A nanobody against an MmcQ-like protein

The starting design is a nanobody that meets an MmcQ-like protein mainly through its CDR2 and CDR3 loops. All structures and binding effects here are computed predictions, not laboratory measurements. Residues are numbered sequentially along each chain, not by an antibody scheme.

Target sequence: MMTHKELEEYLLGFPNTWLDFPFGEGTSVYKVGHKETGEGKMFGLIADGSDPLRVSLKCDPQLAETLREKYESVQPGYHLNKKHWNTIICTGQLPDEEIKDLARLSYNLVAS

Starting nanobody: QVQLVESGGGLVQAGGSLRLSCAASGFTFSLYTMGWYRQAPGKEREFVAAINNYDGDTYYADSVKGRFTISRDNAKNTVYLQMNSLKPEDTAVYYCAVYRTDEDGDPLGPAYWGQGTQVTVSS

The binder's Phe47, Tyr59, Tyr99 and Pro107 gather around Phe23 in a target loop. CDR2 lies along the target's His79, Asn81 and Lys82, while acidic CDR3 residues pair with its strand residues Lys41 and Lys58. Each step is compared with the parent sequence, the best design so far.

The first step puts asparagine in place of Tyr59 in CDR2 and tryptophan in place of Asp106 in CDR3, and is predicted to be strongly deleterious. No reliable pose emerges. Tyr59 had rested against the target's Phe23 and His79, while Asp106 had a salt bridge to Lys58 and a hydrogen bond to Trp85. Losing either the ring or the charge could be responsible.

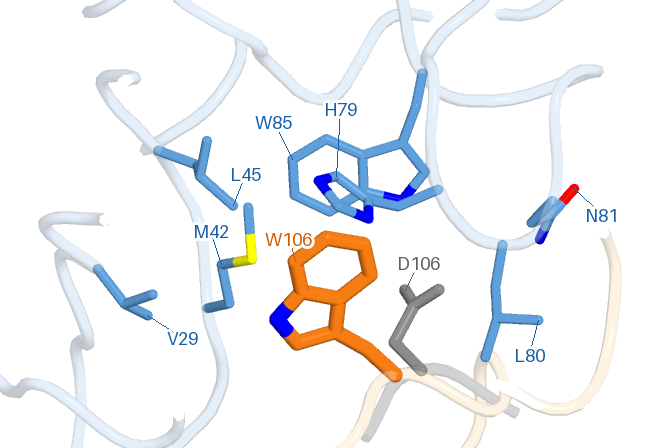
Tryptophan in place of Asp106 near the target's Met42, His79 and Trp85, with the old side chain gray, the new one orange and target residues blue. Here and below, any dashes link polar atoms that lie close in one sampled model; the description keeps to bonds found in a majority of the models.

Histidine in place of Thr58 in CDR2 is predicted to be neutral. Both residues only graze the target's His79, so the ring appears to add nothing, and the parent stands.

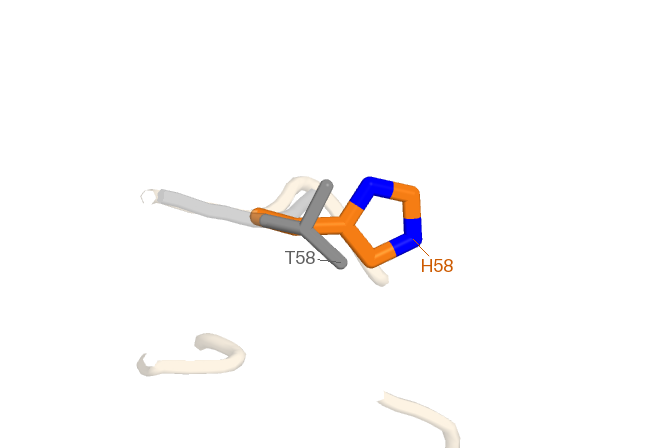
Histidine in place of Thr58, with no target residue near enough to draw.

With asparagine in place of Tyr54 in CDR2, the modelled interface fares about the same. Packing and a hydrogen bond with the target's Asn81 dwindle to a faint contact, and the binder's Asp57 loses its hydrogen bond to His79. These interactions seem dispensable, though the parent is kept.

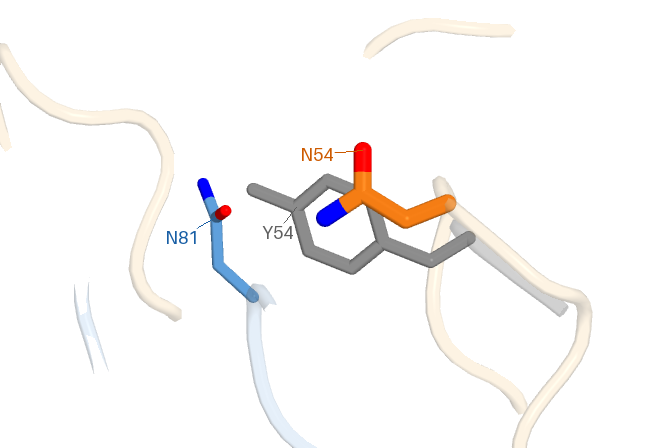
Asparagine in place of Tyr54, beside the target's Asn81.

Phenylalanine in place of Tyr59 is predicted to be beneficial. The ring still lies against the target's Phe23 and His79 and now reaches Thr27, although the binder loses the Asp57 hydrogen bond to His79 and the Asp102 salt bridge to Lys58. Burying a hydroxyl costs hydration, which may explain the preference for a plain ring. This becomes the parent sequence.

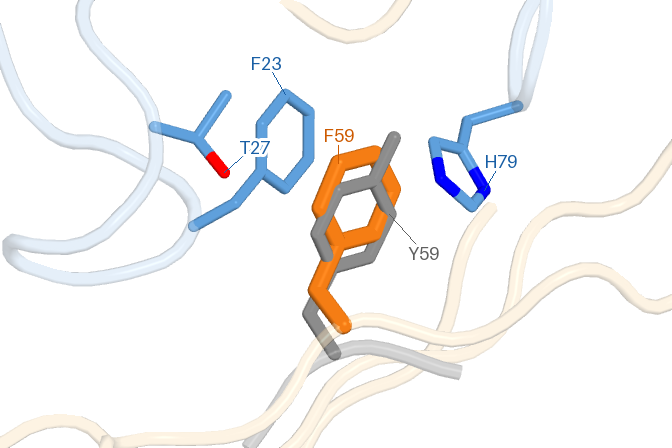
Phenylalanine in place of Tyr59, with the target's Phe23, Thr27 and His79.

Histidine in place of Tyr54 is predicted to be harmless. In this parent the tyrosine lies against the target's Leu80 and Asn81; histidine keeps only Asn81, while the binder's Pro107 gains contact with Met42. The position again looks tolerant, and tyrosine stays.

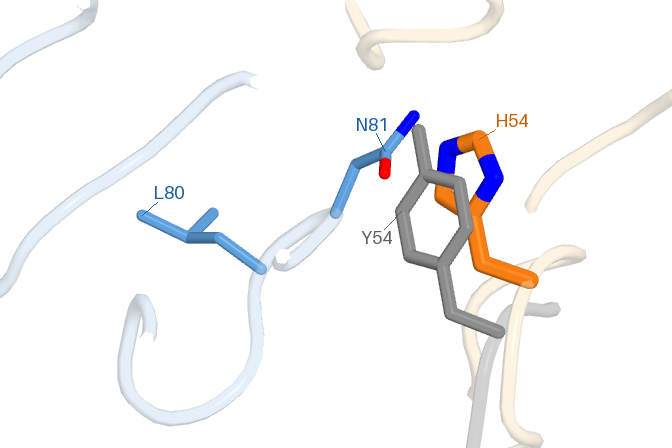
Histidine in place of Tyr54, near the target's Leu80 and Asn81.

With lysine in place of Thr33 in CDR1, the modelled interface deteriorates sharply. Threonine only brushes the target's Phe23, yet lysine leaves no dependable pose. There may be little room for a long, charged side chain beside that ring, and the change is dropped.

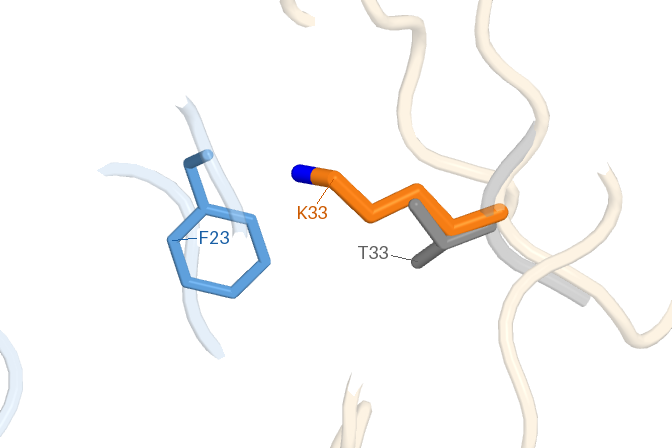
Lysine in place of Thr33, by the target's Phe23.

Valine in place of Pro107 in CDR3 is predicted to be harmful. Both pack against the target's Phe23, so the contacts do not explain the result. Proline, which is retained, restricts the backbone and may help hold the loop in shape.

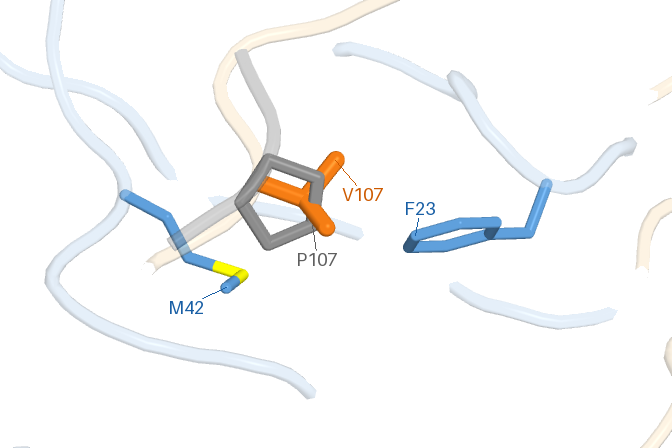
Valine in place of Pro107, with the target's Phe23 and Met42.

Arginine in place of Tyr99 in CDR3 is predicted to be strongly deleterious, and no trustworthy pose results. Tyrosine covers the target's Pro22 and Phe23 and hydrogen-bonds to the Pro22 backbone. A flexible cation is probably a poor partner for this nonpolar patch, and the parent is unchanged.

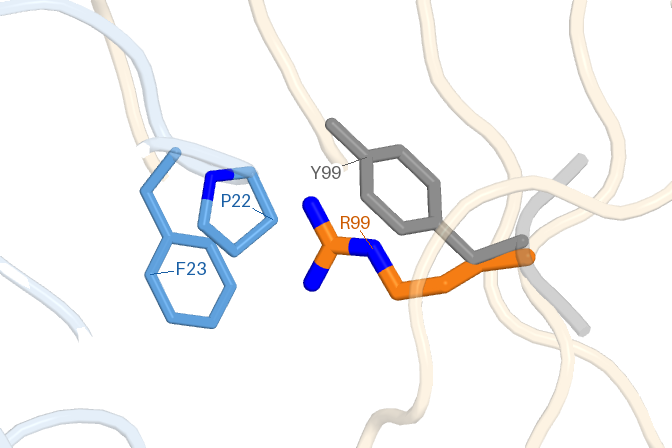
Arginine in place of Tyr99, facing the target's Pro22 and Phe23.

With asparagine in place of Thr58, the modelled interface improves. The residue itself still scarcely meets the target's His79, but the neighbouring Asp57 now packs against Tyr78 and uses its backbone to hydrogen-bond with Tyr78 and His79. Asparagine may favor a local backbone shape that threonine and histidine do not. It is carried forward.

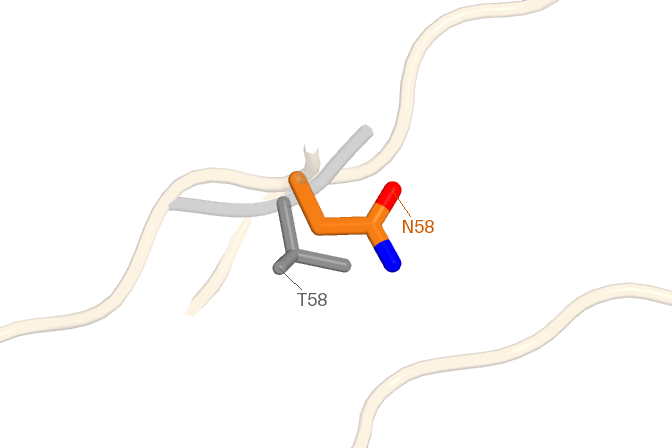
Asparagine in place of Thr58, with no target residue within drawing range.

Serine in place of Asn52 in CDR2 is predicted to be deleterious. The hydrogen bond to the target's His79 backbone disappears, as do the contacts Asp57 has just gained. Asp57 binds the His79 backbone instead, and the binder's Asp55 forms a salt bridge with Lys82, evidently too little compensation. Serine is probably too short, so asparagine remains.

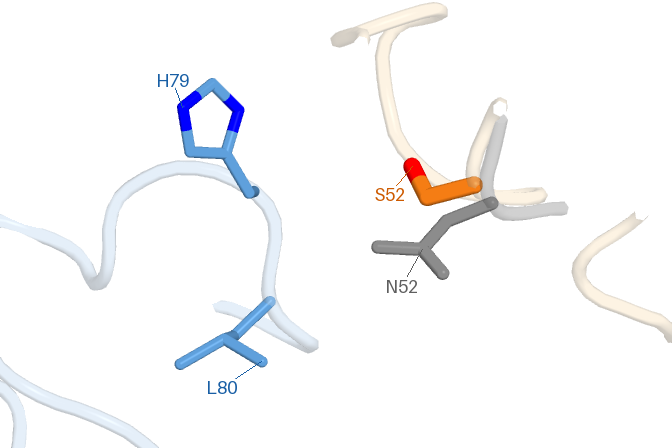
Serine in place of Asn52, near the target's His79 and Leu80.

Glutamine in place of Leu108 and glutamate in place of Gly109, both in CDR3, are together predicted to be helpful. Glutamine keeps leucine's backbone hydrogen bond to the target's Lys31 and its packing on Lys41, and adds a hydrogen bond to the Met42 backbone. Where glycine hardly reached Pro22, glutamate forms a salt bridge with Lys31, and the binder's Arg100 gains a hydrogen bond to the Gly40 backbone. Polar groups seem to suit this lysine-rich surface, though this step cannot divide the credit. Both enter the parent sequence.

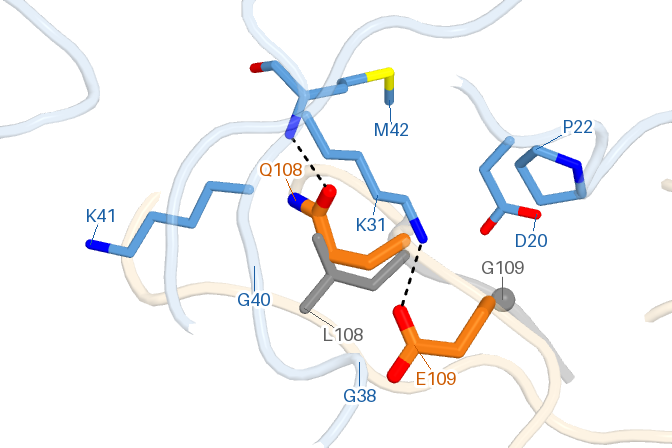
Glutamine in place of Leu108 and glutamate in place of Gly109, near the target's Lys31, Gly40, Lys41 and Met42.

With tryptophan in place of Tyr99, the modelled interface deteriorates. Packing on the target's Phe23 survives, but both interactions with Pro22 go, as does the Arg100 bond to Gly40. The binder's Tyr54 gains a hydrogen bond to the Asn81 backbone and Asp102 regains Lys58. The larger ring may nonetheless unsettle the loop, and it is not adopted.

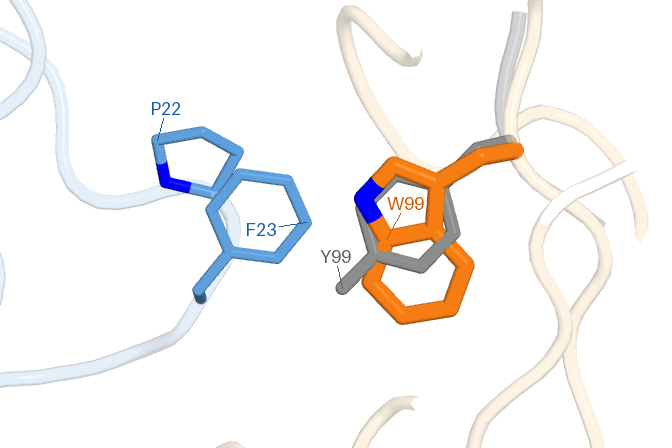
Tryptophan in place of Tyr99, against the target's Pro22 and Phe23.

Phenylalanine in place of Tyr99 is predicted to be neutral. It too keeps the target's Phe23 and gives up Pro22, while Asp102 regains Lys58 and Pro107 leaves Met42. Ring size therefore seems to matter more than the hydroxyl's hydrogen bond. The parent keeps tyrosine.

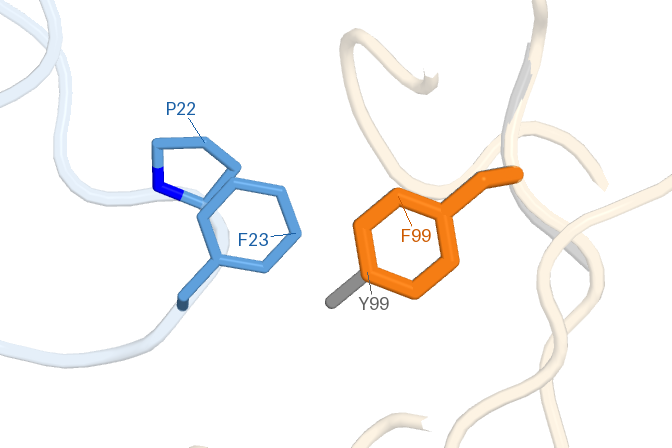
Phenylalanine in place of Tyr99, next to the target's Pro22 and Phe23.

Tryptophan in place of Asn53 in CDR2 is predicted to be beneficial. Asparagine had no lasting target contact, and tryptophan only skims Asn81. The Asp102 salt bridge to Lys58 returns and Pro107 leaves Met42, but the same exchange brought no gain in the previous step, so the cause is unclear. Tryptophan is carried forward.

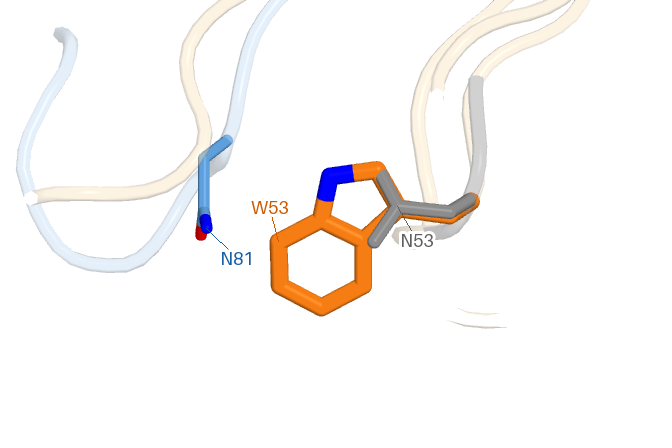
Tryptophan in place of Asn53, near the target's Asn81.

Tyrosine in place of Phe59 is predicted to be harmful. It keeps the target's Phe23 and His79 and adds a hydrogen bond to the His79 backbone, but loses the Leu45 contact that phenylalanine makes in this parent. Nonpolar fit again appears to outweigh a hydroxyl, and phenylalanine stays.

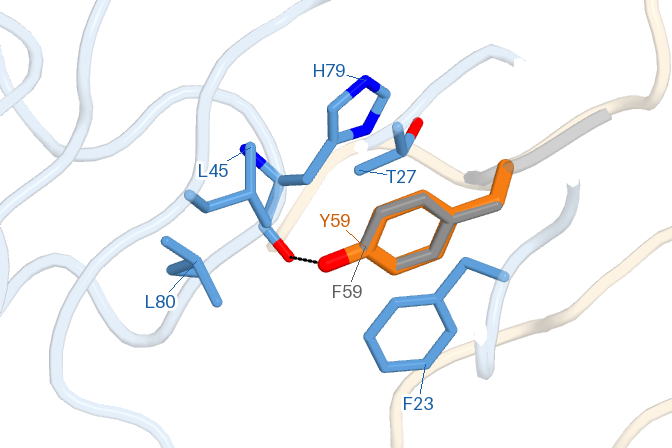
Tyrosine in place of Phe59, among the target's Phe23, Leu45 and His79.

With leucine in place of Gln108, the modelled interface deteriorates. Contacts with the target's Lys31 and Lys41 persist, but the hydrogen bond to Met42 is lost, along with Arg100's to Gly40. Since Glu109 is still present, glutamine matters in its own right, probably through its amide, and it is kept.

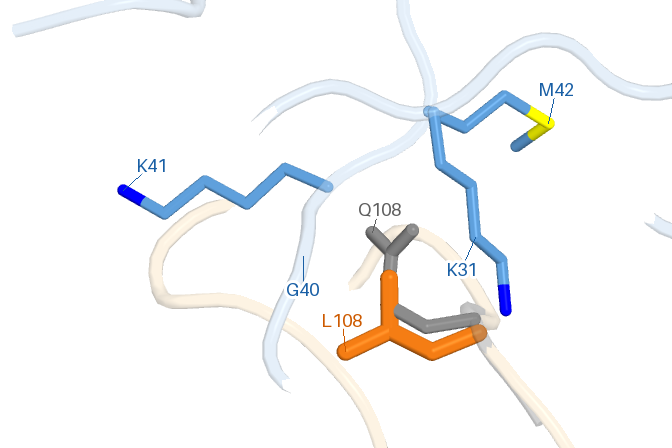
Leucine in place of Gln108, with the target's Lys31, Gly40, Lys41 and Met42.

The best design carries Trp53, Asn58, Phe59, Gln108 and Glu109. It has a confidently modelled interface and is predicted to be far better than the start.

Final nanobody: QVQLVESGGGLVQAGGSLRLSCAASGFTFSLYTMGWYRQAPGKEREFVAAINWYDGDNFYADSVKGRFTISRDNAKNTVYLQMNSLKPEDTAVYYCAVYRTDEDGDPQEPAYWGQGTQVTVSS

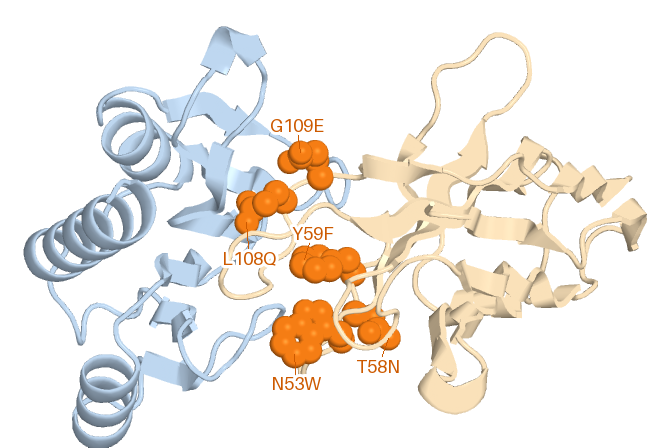
The final complex, with the target pale blue, the binder pale orange and side chains that differ from the start as orange spheres.

Around the target's Phe23, the predictions favor phenylalanine at binder position 59, tyrosine or phenylalanine at 99 and proline at 107, alongside framework Phe47. Along the target's Tyr78 and His79 they favor asparagine at 52 and 58, with Asp57 between them making backbone hydrogen bonds. Position 54 is tolerant, and tryptophan is preferred at 53 for reasons unknown.

Facing the target's Lys31, Lys41 and Lys58, the favored design has acidic residues at 102, 103, 104, 106 and 109, none of them tested alone, and glutamine at 108 to reach the Met42 backbone. The predictions argue against positive charge at 33 or 99, tryptophan at 99, a hydroxyl on the ring at 59, serine at 52, valine at 107, leucine at 108, and asparagine at 59 combined with tryptophan at 106.